Mutating a nanobody against a bacterial helix-turn-helix protein

The target is a bacterial helix-turn-helix domain-containing protein: MKRKMDDERLTYTIEECARLLGIGRNMAYERAKTGEIPVLKIGKRFLVPKRALDKLLEEGKPVASGGP

The starting nanobody, numbered sequentially along the chain, is: QVQLQESGGGLVQAGGSLRLSCAASRSSISGYVMNWYRQPPGMQRELVATIVVLGDTDYADSVKGRFTISRDRARNTVYLQMNSLKPEDTGVYYCNASRYNVDTGGTIDYWGQGTQVTVSS

Modelled complex:
Amino acid sequence: MKRKMDDERLTYTIEECARLLGIGRNMAYERAKTGEIPVLKIGKRFLVPKRALDKLLEEGKPVASGGP
Amino acid sequence: QVQLQESGGGLVQAGGSLRLSCAASRSSISGYVMNWYRQPPGMQRELVATIVVLGDTDYADSVKGRFTISRDRARNTVYLQMNSLKPEDTGVYYCNASRYNVDTGGTIDYWGQGTQVTVSS
Repeated sequence: MKRKMDDERLTYTIEECARLLGIGRNMAYERAKTGEIPVLKIGKRFLVPKRALDKLLEEGKPVASGGP
Repeated sequence: QVQLQESGGGLVQAGGSLRLSCAASRSSISGYVMNWYRQPPGMQRELVATIVVLGDTDYADSVKGRFTISRDRARNTVYLQMNSLKPEDTGVYYCNASRYNVDTGGTIDYWGQGTQVTVSS
């Protein structure tokens, strides 16, 4: 049952993302603001796309917040 | 399944230094929070140092400024550099790989078998 829910998941909340990354909630929101954690804003909520989070977990690097 | 093996422990005099290594196999440690714990003689295991997925670190107050955790992803290895060692640092040091499981709300933990560190006066 739980594997099937995990297979169908398209997004994570910021709090779930924080726990997966091992950081505090406030740090996760700050990194979402800087773009180090890629987010979608849906209404008032910030959600992390599953594919983006899987990439962060696999690579262990923040997304660059800006370039030249 | 991550498999962890610690090394680098030994006998050292107070004020000395050691570097512990935790070599991981069967899976990459990239998606894990990596921890060092220690168990002093006759005491409970205690958290010493943490390096999270994106590289931030945190330390127990008793070791701040003396110990440094680091990670080498290419070698799939985590290190604990221990400087200015004290007799109180004596214990078995364990490497731990931890990941939150969103489906259960708990954690998945993998442990090494430990390496002995003995600091003499």

All structures here are modeled, so read every effect on binding as a prediction rather than a measurement.

The first step is Leu54Val, and honestly, the mutant looks like a step backward in predicted binding. Leu54, in the binder's CDR2, lies against the target's Leu21, Arg31 and the Gly60 to Pro62 loop. With valine, the complex can't be modeled reliably. Valine is shorter and branches right next to the backbone, so it may not reach across that patch. The starting design remains the reference, meaning the best so far.

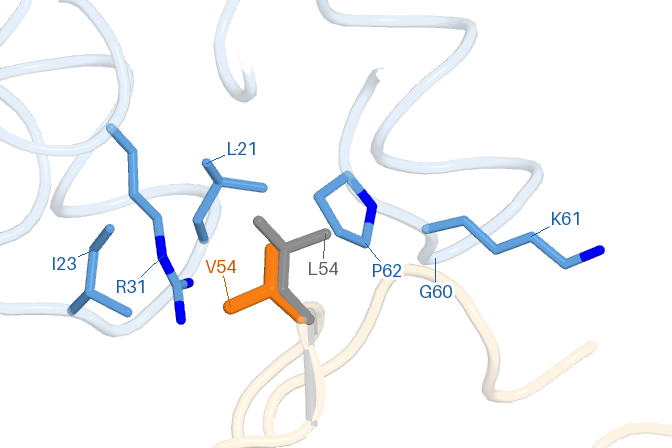
Leu54Val overlaid on the earlier pose near target Leu21, Arg31 and Pro62, with the old side chain gray, the new one orange and target residues blue. Only one of the repeated predictions is pictured each time, with dashes for its possible hydrogen bonds; the text follows the consensus of the predictions, so the two can differ.

As a result of Tyr100Arg, predicted affinity is lost. The CDR3 tyrosine rests on Arg19 and Leu20 of a target helix, while the arginine variant has no dependable placement. Plausibly the flat ring covers those side chains well, and a flexible positive charge next to the target's Arg19 is a poor substitute.

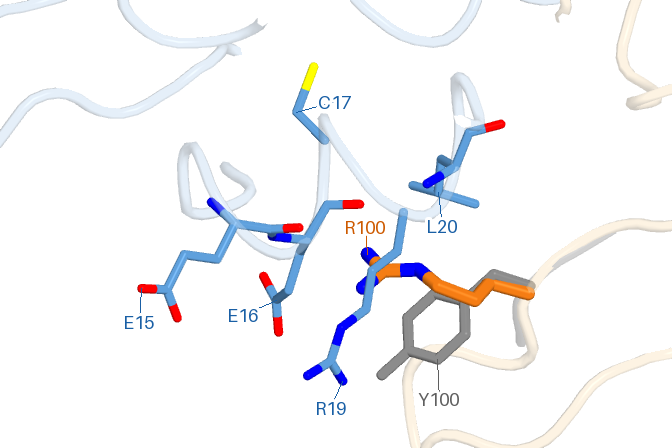
Tyr100Arg overlaid on the earlier pose, beside target Glu16, Arg19 and Leu20.

Ser30Gly likely disfavors complex formation in the model. Ser30, in CDR1, only grazes the target's Leu57, Glu58 and Gly60, yet the pose becomes uncertain without it. Such light contacts don't explain the loss, though glycine may leave the loop too floppy.

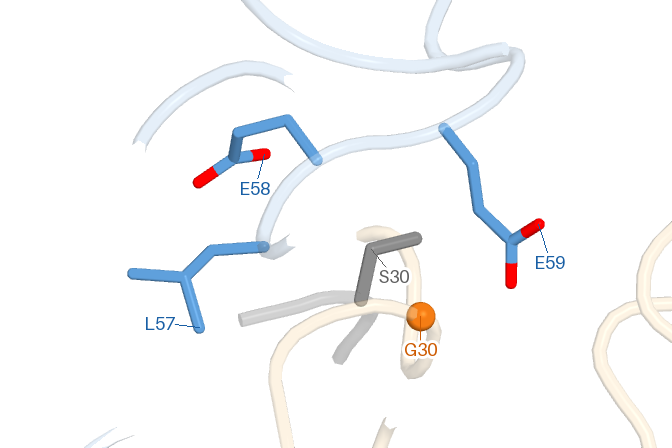
Ser30Gly near target Leu57, Glu58 and Glu59.

Val52Ala goes down as a better binder, going by the prediction. The CDR2 valine touches Gly22 and Ile23 in a target loop, and alanine keeps only Gly22. Losing a contact doesn't account for a gain, but a smaller side chain may let CDR2 settle more comfortably against that loop. This variant becomes the reference.

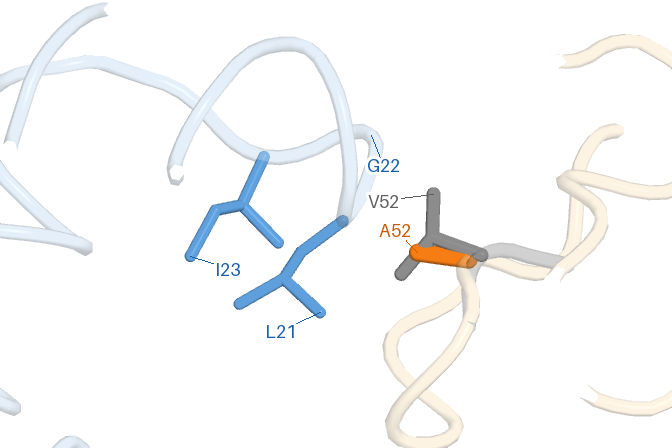
Val52Ala beside target Leu21, Gly22 and Ile23.

Relative to the new reference, Leu54Val is predicted to make a much poorer binder. Leucine now sits on the target's Leu21, Gly60 and Lys61, and valine again leaves the binding mode unresolved. Getting the same direction on two backgrounds suggests that valine itself fits this site badly.

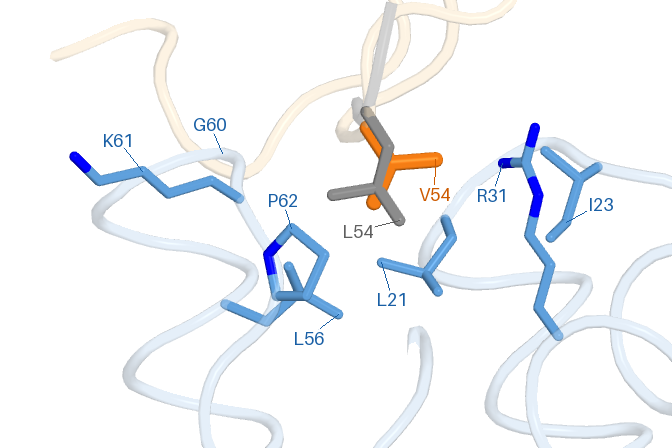
Leu54Val among target Leu21, Arg31, Gly60 and Lys61.

Introducing Ser30Asn keeps the predicted affinity about where it is. Serine brushes the target's Leu57 to Glu59, whereas asparagine hydrogen bonds to the Glu58 backbone and leans on Glu59. A hydrogen bond at an exposed edge often just replaces one to water, which may be why nothing is gained. The reference keeps Ser30.

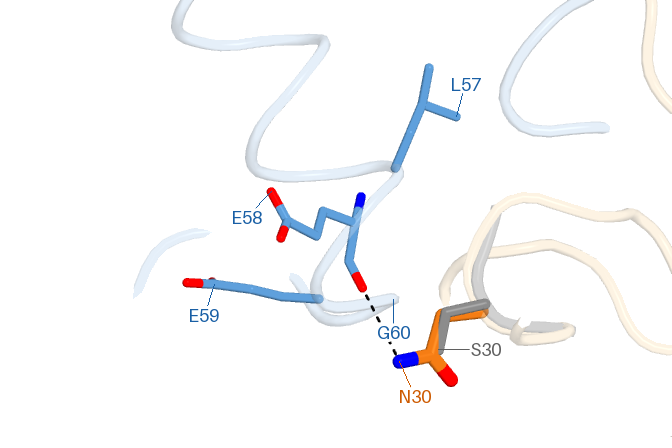
Ser30Asn next to target Glu58 and Glu59.

The Val33Ala mutant looks like a big step backward in the predictions. Val33, in CDR1, has only faint contact with the target's Leu21 and Gly22, but the alanine variant has no convincing pose. The contacts are too slight to explain that; valine may be supporting the binder's own loops.

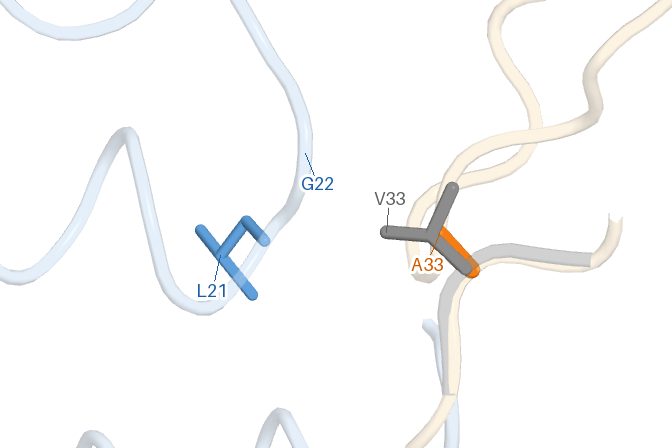
Val33Ala overlaid on the earlier pose, near target Leu21 and Gly22.

With Val33Thr/Leu54Phe/Asp56Glu, a great deal of predicted affinity is lost. In the reference, Val33 skims the target, Leu54 covers the patch around target Leu21, and CDR2's Asp56 touches target Met27 and forms a salt bridge with target Arg31. The triple mutant can't be placed with confidence. The previous step makes position 33 a suspect, but these three mutations can't be separated here.

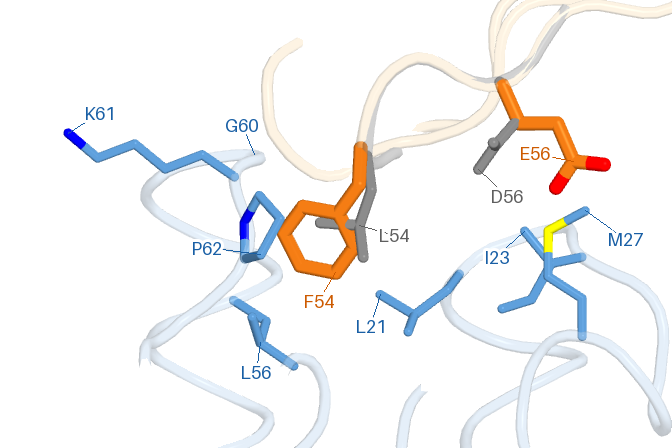
Leu54Phe and Asp56Glu overlaid on the earlier pose, with target Leu21, Met27 and the Gly60 to Pro62 loop.

Val53Tyr is expected to strongly disfavor complex formation. Val53, in CDR2, nestles against the target's Leu21 and Leu57, and its backbone hydrogen bonds to the backbone of Leu21. No trustworthy pose emerges with tyrosine. A backbone pairing needs the chains close together, and a bulky ring probably holds them apart.

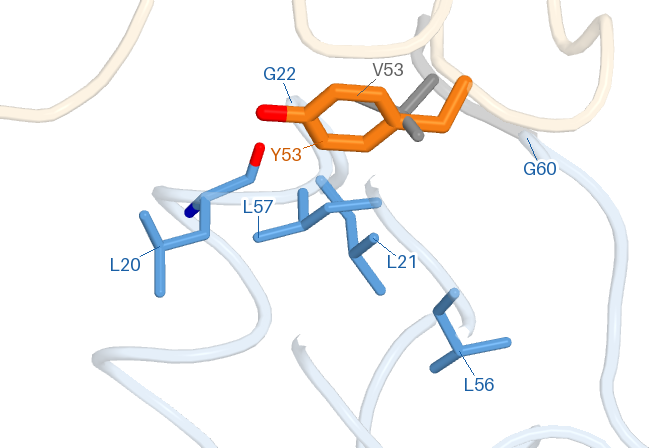
Val53Tyr overlaid on the earlier pose, near target Leu21, Leu56 and Leu57.

The verdict on Ser30Asp is a far worse binder, as modeled. Serine's light touch on the target's Leu57 to Glu59 gives way to an ill-defined complex. Aspartate is about the size of the tolerated asparagine, so its charge is the likely problem, sitting beside the target's acidic Glu58 and Glu59.

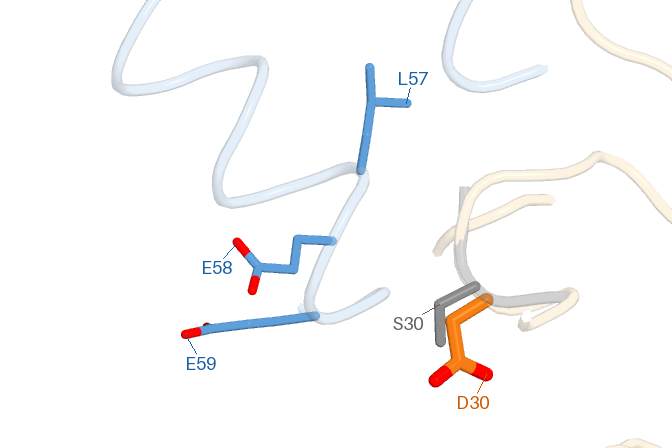
Ser30Asp overlaid on the earlier pose, beside target Leu57, Glu58 and Glu59.

Compared with the reference, Leu54Gln makes a poorer predicted binder. Glutamine keeps leucine's contacts with the target's Leu21 and Gly60, gives up Lys61, and adds a hydrogen bond to Arg31. That bond apparently doesn't pay for putting a polar amide where a hydrophobic side chain was. The site seems to need nonpolar surface as well as reach.

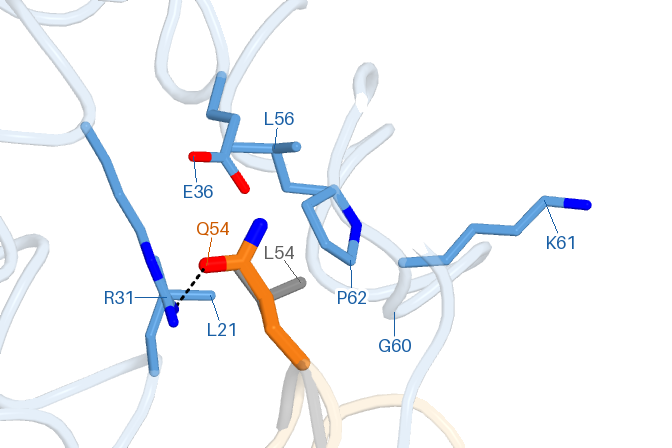
Leu54Gln with target Leu21, Arg31, Gly60 and Lys61.

Putting Tyr100Val into the binder sharply lowers its predicted affinity. In this reference, tyrosine lies on the target's Arg19 and Leu20 and also hydrogen bonds to Arg19. Valine yields no settled pose. With both a long charged residue and a small greasy one falling short, the tyrosine's broad ring, perhaps helped by its hydroxyl, seems to be what counts.

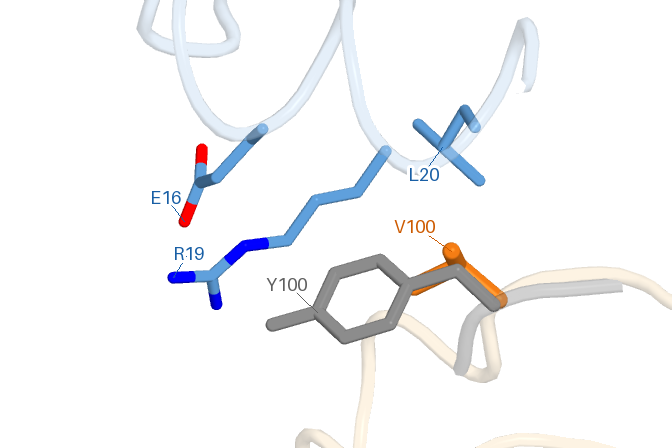
Tyr100Val overlaid on the earlier pose, near target Glu16, Arg19 and Leu20.

The Ser30Asn/Leu54Phe/Asp56Glu mutant honestly looks like an improvement in modeled binding, and it becomes the reference. Asn30 again bonds to the target's Glu58 backbone and touches Glu59. Phe54 keeps leucine's contacts and extends to the target's Arg31, Leu56 and Pro62. Glu56 retains the target's Met27 and the Arg31 salt bridge while reaching Ile23. Nearby, the binder's Val53 picks up target Gly60, and framework Arg73 picks up target Lys61.

Since Ser30Asn alone is neutral, the fuller packing in CDR2 is the natural explanation, though neither mutation there is tested alone. The same pair does badly alongside Val33Thr, which adds to the suspicion about position 33, although those variants also differ at position 30.

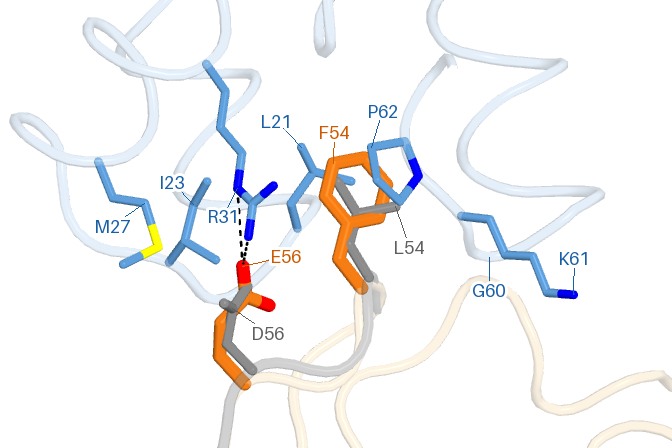
Leu54Phe and Asp56Glu with target Leu21, Ile23, Met27, Arg31 and Pro62.

As a result of Asn30Ser/Phe54Ile/Glu56Asp, predicted affinity falls steeply. The reference has Asn30 on the target's Glu58 and Glu59, Phe54 spread from target Leu21 to Pro62, and Glu56 paired with target Arg31, while the variant has no reliable pose. Two of these mutations are reversions, so this is simply the previous reference with isoleucine in place of Leu54. Isoleucine branches next to the backbone just as valine does, which suggests that this shape suits the site poorly.

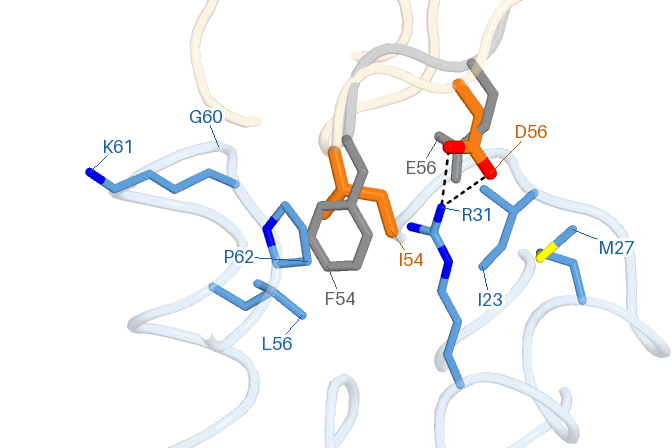
Phe54Ile and Glu56Asp with target Met27, Arg31, Leu56 and Pro62.

Asn30Lys likely works heavily against complex formation, according to the model. Asparagine's hydrogen bond to the target's Glu58 backbone and its contact with Glu59 give way to an uncertain pose. You might expect lysine to like those glutamates, so charge repulsion can't be the whole story at position 30. A short, neutral, polar side chain fits the results best.

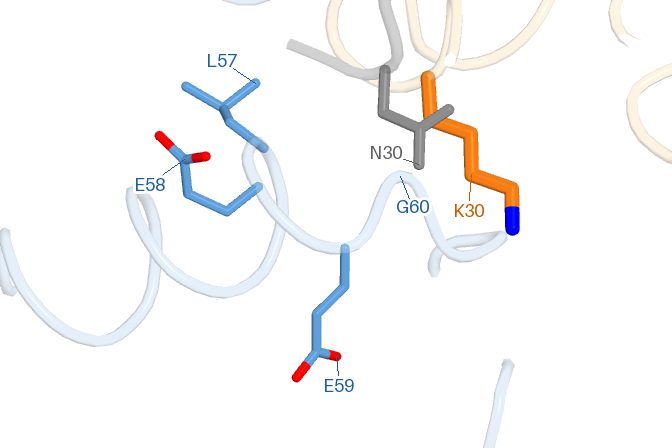
Asn30Lys near target Glu58, Glu59 and Gly60.

Val102Pro gets marked as a better predicted binder and takes over as the reference. In CDR3, valine touches the target's Arg9, Tyr12, Glu16 and Leu20, and proline keeps all but Arg9. Its neighbors join in: binder Arg99 now meets target Leu20, and binder Asp103 both contacts and hydrogen bonds to target Tyr12. Binder Val53 does lose target Leu57. Proline restricts the backbone, so it may hold CDR3 in a shape that presents the surrounding residues better.

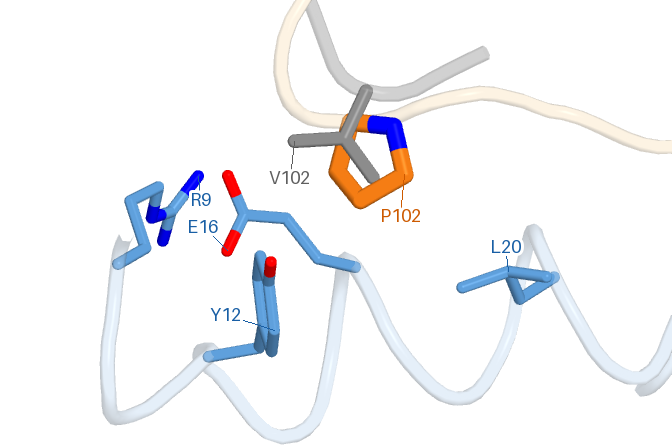
Val102Pro with target Arg9, Tyr12, Glu16 and Leu20.

Against that reference, Glu56Pro/Tyr100Met/Pro102Thr is predicted to give a far poorer binder, and its placement is unclear. It removes the acid paired with the target's Arg31, the ring on target Arg19 and Leu20, and the proline by target Tyr12. Any of these could hurt, and the blame can't be assigned to one.

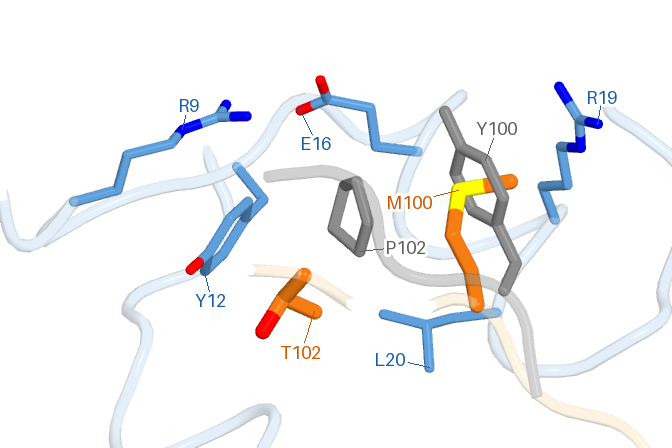
Pro102Thr and Tyr100Met overlaid on the earlier pose, near target Tyr12, Glu16, Arg19 and Leu20.

Introducing Thr107Arg lowers the predicted affinity. Neither residue at this CDR3 position makes a lasting contact with the target. Elsewhere, binder Val53 regains target Leu57 and binder Tyr100 regains its hydrogen bond to target Arg19, so the contacts don't explain the decline. An indirect effect on the loop is possible.

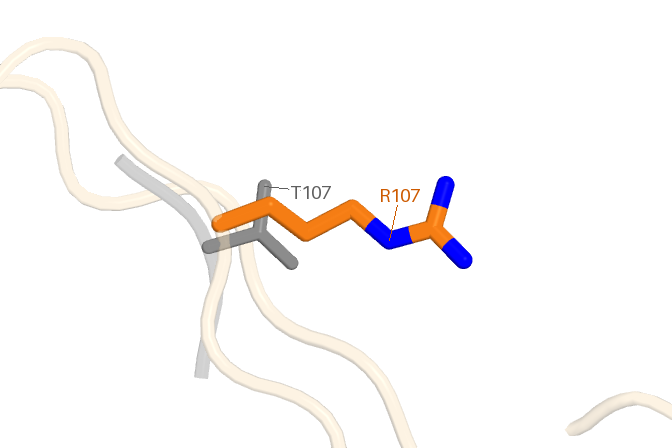
Thr107Arg, with no target residue close enough to be drawn.

The Val33Trp/Ala52Gln/Pro102Val mutant looks like a major setback in predicted binding, with no credible pose. It puts a large ring where Val33 skims the target's Leu20 to Gly22, lengthens the side chain facing target Gly22, and undoes the CDR3 proline. Crowding near that target loop is plausible, but the mutations' separate shares are unknown.

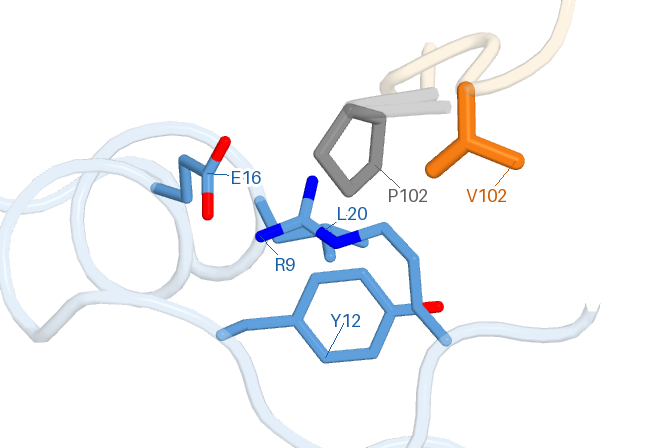
Pro102Val overlaid on the earlier pose, near target Tyr12, Glu16 and Leu20.

The best design overall therefore carries Ser30Asn/Val52Ala/Leu54Phe/Asp56Glu/Val102Pro. It is predicted to bind far better than the starting nanobody, with moderate confidence in the modeled interface. Its sequence is: QVQLQESGGGLVQAGGSLRLSCAASRSSINGYVMNWYRQPPGMQRELVATIAVFGETDYADSVKGRFTISRDRARNTVYLQMNSLKPEDTGVYYCNASRYNPDTGGTIDYWGQGTQVTVSS

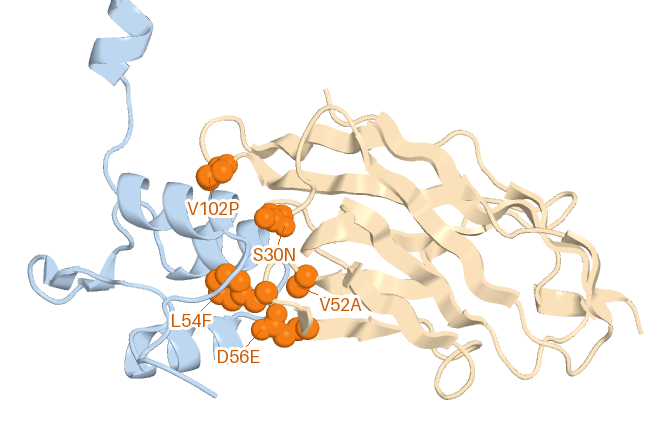
The whole final complex, with the target pale blue, the binder pale orange and the side chains that differ from the start as orange spheres.

So what does this target want? The predictions favor a CDR2 fitted closely around the target's Leu21. That means a small residue at binder position 52, a compact valine at 53 with its backbone hydrogen bond intact, and a large hydrophobe at 54 that reaches the target's Gly60 to Pro62 loop. Position 56 carries an acid paired with target Arg31, and the favored combination is Phe54 with Glu56.

In CDR3, they favor tyrosine at 100 over the target's Arg19 and Leu20, and proline at 102, with binder Arg99 on target Leu20 and binder Asp103 on target Tyr12. Position 30 takes serine or asparagine. The binder's Gly31 and Arg73 hydrogen bond to the backbone of target Leu57 and Gly60 respectively in both the starting and final models, though neither is tested by mutation.

The predictions argue against glycine or a charge at binder position 30, a bulky ring at 53, valine, isoleucine or glutamine at 54, and replacing Tyr100. They also favor leaving the binder's Val33 and Thr107 alone, even though those residues have little or no contact with the target.